Engineer: The site on flagellar motor switch protein FliN from Sphingomonadales offers an exposed strand edge beside a greasy surface. How can a 70-residue minibinder satisfy the backbone's hydrogen bonds while covering those hydrophobic side chains?

The target sequence is MSVLEGIPIDLQIVLGSTSIPVRQVLKMSRGAMIQLDCGQDDPTRLYVNDRLVAEGRILVNGEAMSLEITRVVQAER

The starting binder is HFGGFDIEAEVELEELPGGEVKFTNIQSAKVLPSDIPKAISVMLKNALRLFLEKVLEKKPEVEEIEKRNQ

Folding the sequences together gives this model.
């Protein structure tokens, strides 16, 4: 590994969201079911150093989850 | 601390019309660029469990929303 790869970056992923009735949230406890809505109108977003670099979709293969990149937003020089 | 990464999980809460709230699942970490694919894999592996934990931490805030909507 080179010195150039030794500079950390801030990685942030916005995985998705869910809308839940207020009363349902107040009844939730351990073991509750919660889902992420990662549809086409709410894509997963990947940020590096506070800049959006990619959008994607979560794929479920059995019990494994992966991120499929569907769009690269911009290339920094 | 997950898979050798210090992953910070966070939930953003947005009040919606009609007595709902929206929770957005956000995870972050400081990583070396070469570790990005592995860090993403670890984040995905823990995503739903961490999301539930953070949503439960927001219950007092949701209680306040319920009171305001009376």

Analyst: It pairs its second strand with the target's edge and lays a helix over the hydrophobic surface. All structures here, and all verdicts on binding, come from computation rather than measurement.

Engineer: Take L32K. This binder loop leucine rests against target G6 and P8.

Analyst: Predicted binding holds steady, so the start remains the working design. Lysine keeps G6 but leaves P8, suggesting that this peripheral contact matters little.

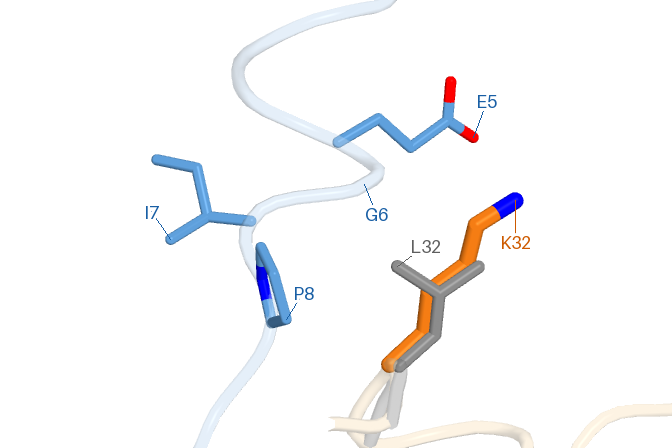
L32K near target E5, G6, I7 and P8, with the old side chain gray, the new one orange and target residues blue. The close-ups each come from a single predicted structure, whose polar contacts are dashed; some don't hold up in repeat predictions, and the text doesn't count them.

Engineer: What about M43I, where the helix meets target L11 and I13?

Analyst: That is a large predicted loss. Isoleucine retains only I13, and binder I36 also loses target L11. A shorter, branched side chain probably cannot match methionine's flexible reach.

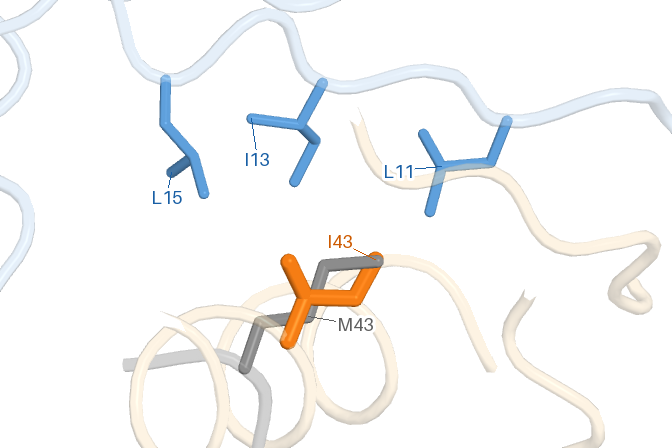
M43I beside target L11, I13 and L15.

Engineer: Consider N25S+L56F. The strand asparagine makes backbone hydrogen bonds with target L15 and G16; the helix leucine touches target M28 and S29.

Analyst: The modelled interface deteriorates sharply. The G16 bond and M28 contact disappear, and binder F23 leaves target I20 and V25. Strand pairing and packing both seem disturbed, but neither change can be blamed alone.

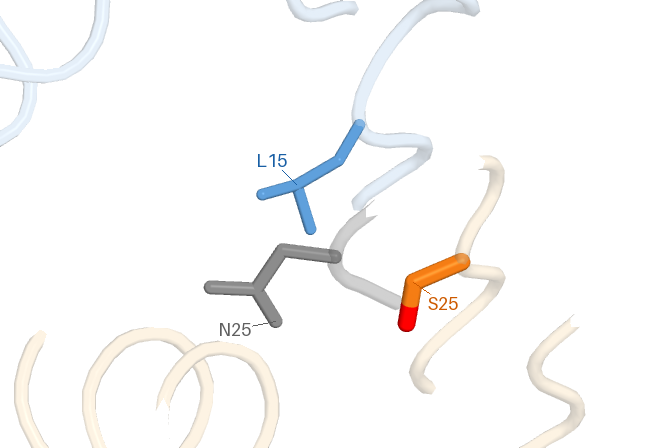
N25S beside target L15, with the old binder laid onto the new pose.

Engineer: And E20T+E66Y? Strand residue E20 lies against target I20 and P21, and helix residue E66 against target V22 and L26.

Analyst: This mutant outperforms the start in silico and becomes the working design. Threonine touches target S19 and I20, while tyrosine keeps the glutamate's partners. Removing charges from largely nonpolar surroundings plausibly helps, though the two contributions cannot be separated.

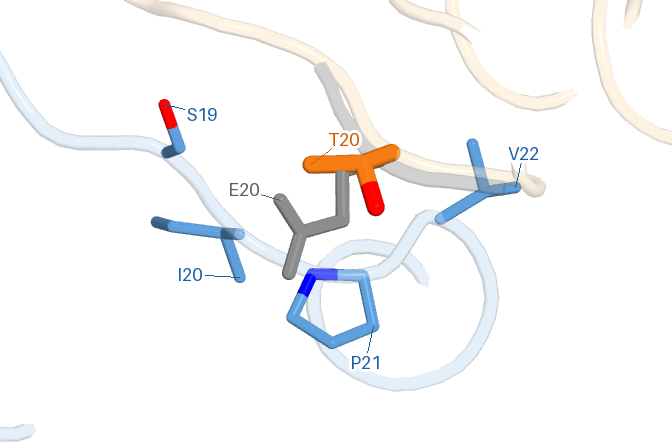
E20T with target S19, I20, P21 and V22.

Engineer: Now F23Y+L56K. The strand phenylalanine sits on target I20 and V25, and the leucine now touches target M28, S29 and R30.

Analyst: The pair is expected to hurt badly. Tyrosine preserves the ring's contacts, but lysine finds no stable partner. Lost helix packing may be responsible, although the added hydroxyl could also carry a cost.

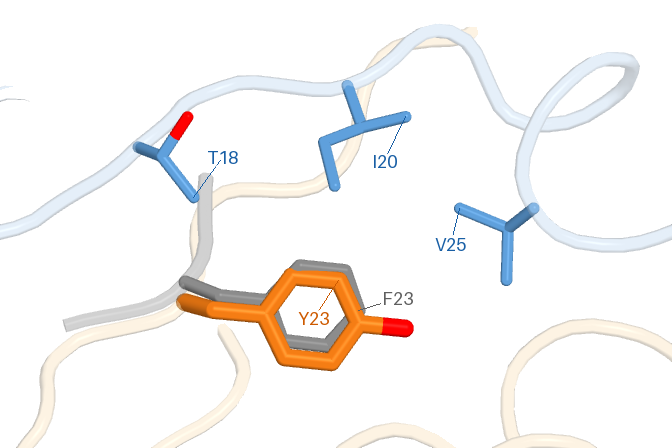
F23Y among target T18, I20 and V25.

Engineer: What does F23L do at that same patch?

Analyst: It underperforms in silico. The backbone bond to target T18 survives, but contact with target I20 and V25 does not. Leucine is probably too small to replace the ring.

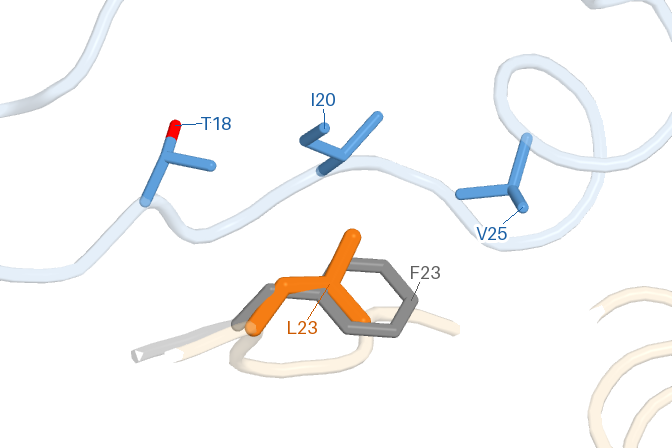
F23L with target T18, I20 and V25.

Engineer: How does I36L fare? That helix isoleucine covers target I9 and L11.

Analyst: The prediction is essentially unchanged, and the working design stays. Leucine covers the same residues, so either branching pattern seems acceptable.

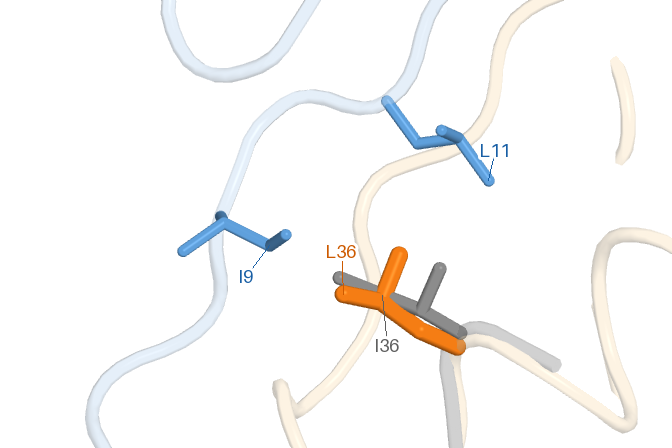
I36L against target I9 and L11.

Engineer: L16H alters the binder's first strand, where leucine only grazes target S19.

Analyst: There is no appreciable predicted effect. Histidine makes no lasting target contact, and there was apparently little to lose.

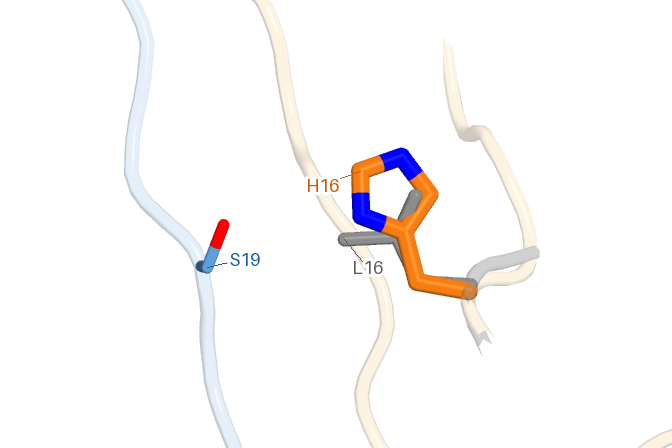
L16H near target S19.

Engineer: Take V31I+L48I. The strand valine contacts target I9 and L11, and the helix leucine contacts target L36.

Analyst: The mutant ties with the working design in silico and is not adopted. Both isoleucines keep those partners, including the backbone bond to target I9, as might be expected of conservative hydrophobic swaps.

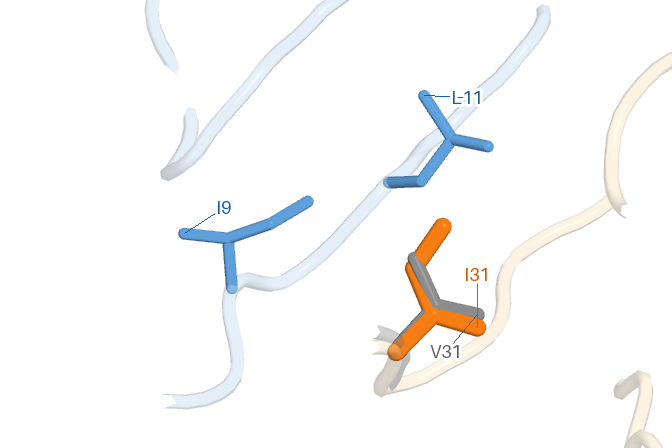
V31I beside target I9 and L11.

Engineer: What about G19N, at a loop glycine whose backbone bonds to target V22?

Analyst: The modelled interface neither improves nor deteriorates, so glycine stays. The bond persists, suggesting that asparagine accommodates the loop's shape.

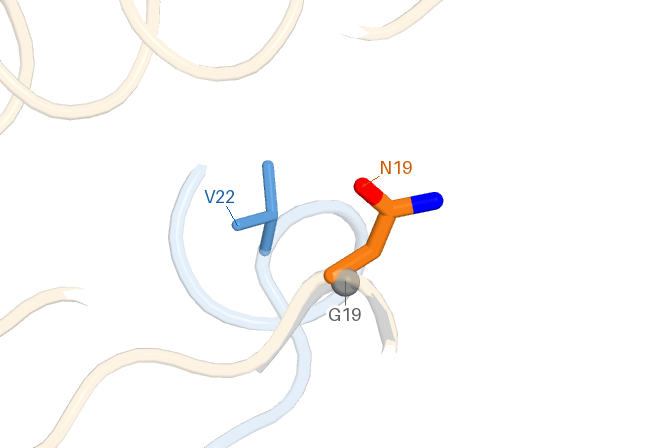
G19N next to target V22.

Engineer: Consider L56Y, replacing the leucine against target M28, S29 and R30.

Analyst: It gives a predicted loss. Tyrosine retains those partners, but binder F51 and V55 lose target I34, and binder L52 loses target A32. The bulkier ring may displace neighbouring helix residues.

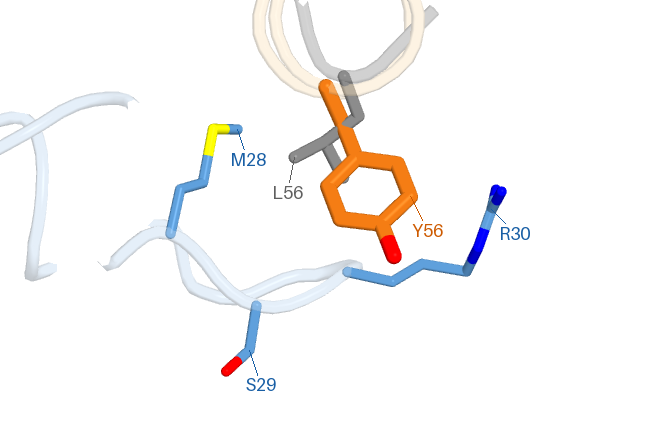
L56Y with target M28, S29 and R30.

Engineer: And L16A+F51I? The leucine skims target S19, while the helix phenylalanine spans target T18, I34 and L36.

Analyst: Together they are expected to hurt. Alanine has no steady target contact, and isoleucine misses T18. Since position 16 tolerated histidine, the missing ring is the likelier cause, though it is not isolated.

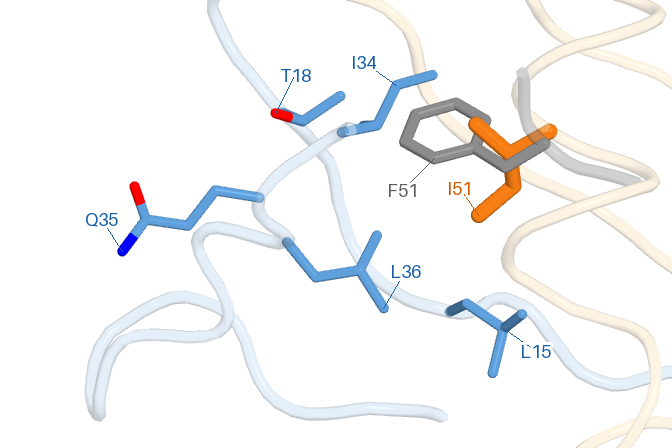
F51I among target L15, T18, I34, Q35 and L36.

Engineer: V21F alters a strand valine whose backbone bonds to target I20.

Analyst: The mutant underperforms heavily in silico. That bond remains and the ring reaches target V22, but binder F23 loses target I20 and V25, and binder N25 loses its bond to target G16. The added bulk probably pushes the strand out of place.

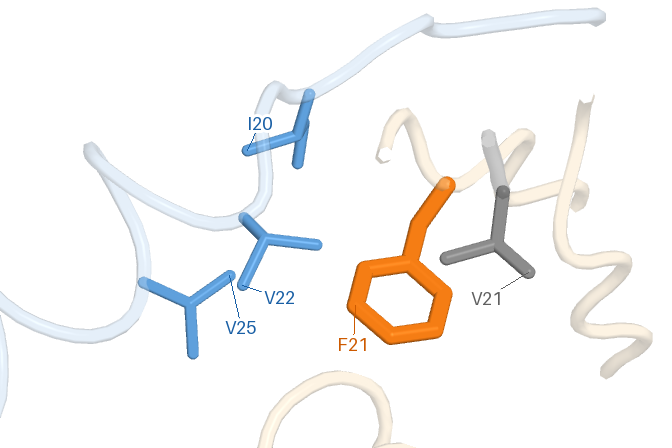
V21F near target I20, V22 and V25.

Engineer: What of T20I+L52Y? The threonine touches target S19 and I20; the helix leucine touches target G31 and A32.

Analyst: The modelled interface deteriorates. Isoleucine adds target P21, while tyrosine reaches target M28, I34 and L36 and hydrogen-bonds to the backbone of target S29 and A32. Yet binder F51 and V55 lose I34. Tyrosine may be crowding out useful packing, though either change could be responsible.

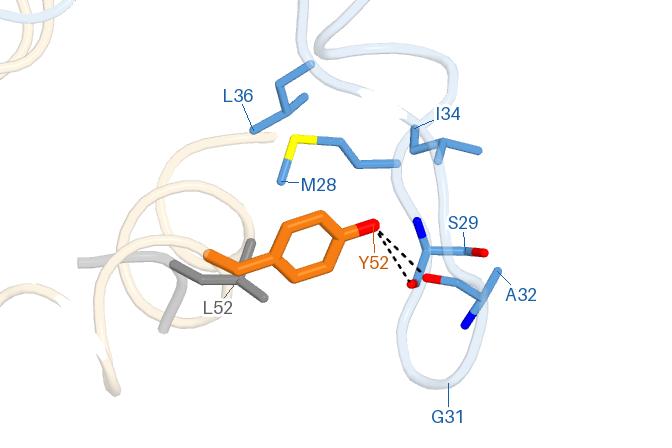
L52Y among target M28, S29, G31, A32, I34 and L36.

Engineer: Take Q27G. This strand glutamine makes a backbone bond with target I13 and leans on target L15.

Analyst: That is a predicted gain, and it joins the working design. Glycine keeps the bond and gives up L15. Binder M43 and L44 now reach target Q12 and I13 respectively, and binder S41 bonds to the backbone of target M65. Removing the side chain may let the helix settle closer.

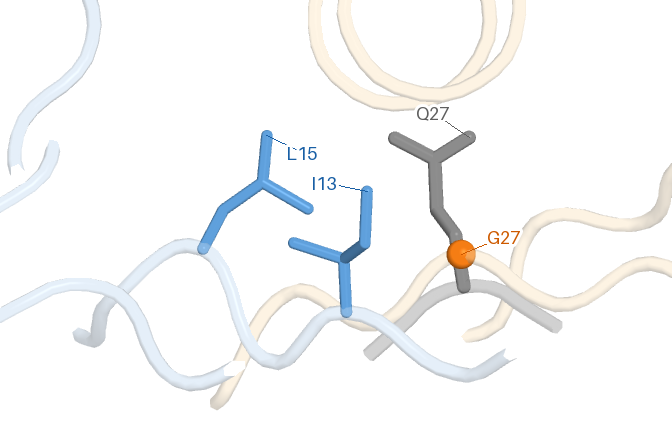
Q27G beside target I13 and L15.

Engineer: And G19L, at the loop glycine bonded to target V22?

Analyst: It is expected to hurt severely and is not kept. No reliable bound arrangement emerges, so contacts cannot explain the result. The loop may need a backbone conformation that glycine and asparagine adopt more readily than leucine.

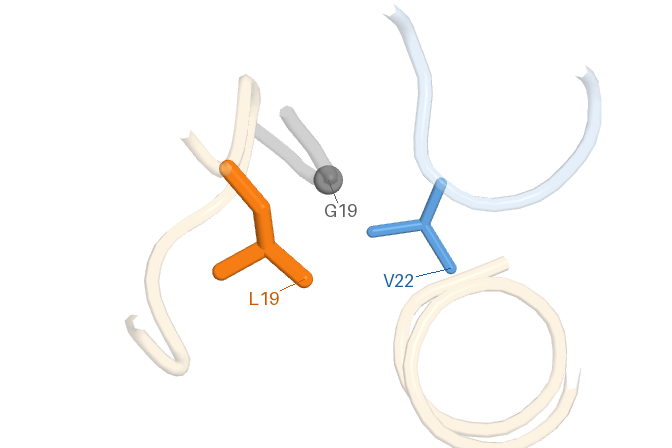
G19L near target V22, with the mutant laid onto the earlier design's pose.

Engineer: Which design comes out best overall?

Analyst: The one carrying E20T+Q27G+E66Y, which far outperforms the start in silico and has a confidently predicted interface.

Its sequence is HFGGFDIEAEVELEELPGGTVKFTNIGSAKVLPSDIPKAISVMLKNALRLFLEKVLEKKPEVEEIYKRNQ

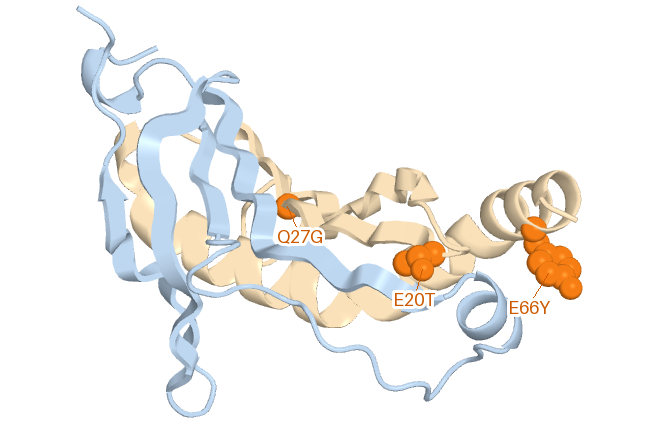
The final complex, with the target pale blue, the binder pale orange and side chains that differ from the start as orange spheres.

Engineer: What does this target want from a binder?

Analyst: The predictions favor continuous backbone pairing from binder positions 19 to 31 along target V22 to I9, with binder K30 forming a salt bridge to target D10. They favor glycine or asparagine at binder 19, compact valine at 21, phenylalanine at 23 over target I20 and V25, and glycine at 27.

On the binder helix, they favor flexible M43 against target L11 and I13, leucine at 56 against target M28 to R30, and probably aromatic F51 over target T18, I34 and L36. Binder L44 also sits in a broad hydrophobic patch, though its importance is untested. Threonine at 20 with tyrosine at 66 is preferred to the original glutamates, while binder positions 16, 32 and 36 tolerate some variation.

The predictions argue against leucine at binder 19, shortening 23 or 43, and rings at 21, 56 or possibly 52, where added bulk appears to cost the neighbours their packing.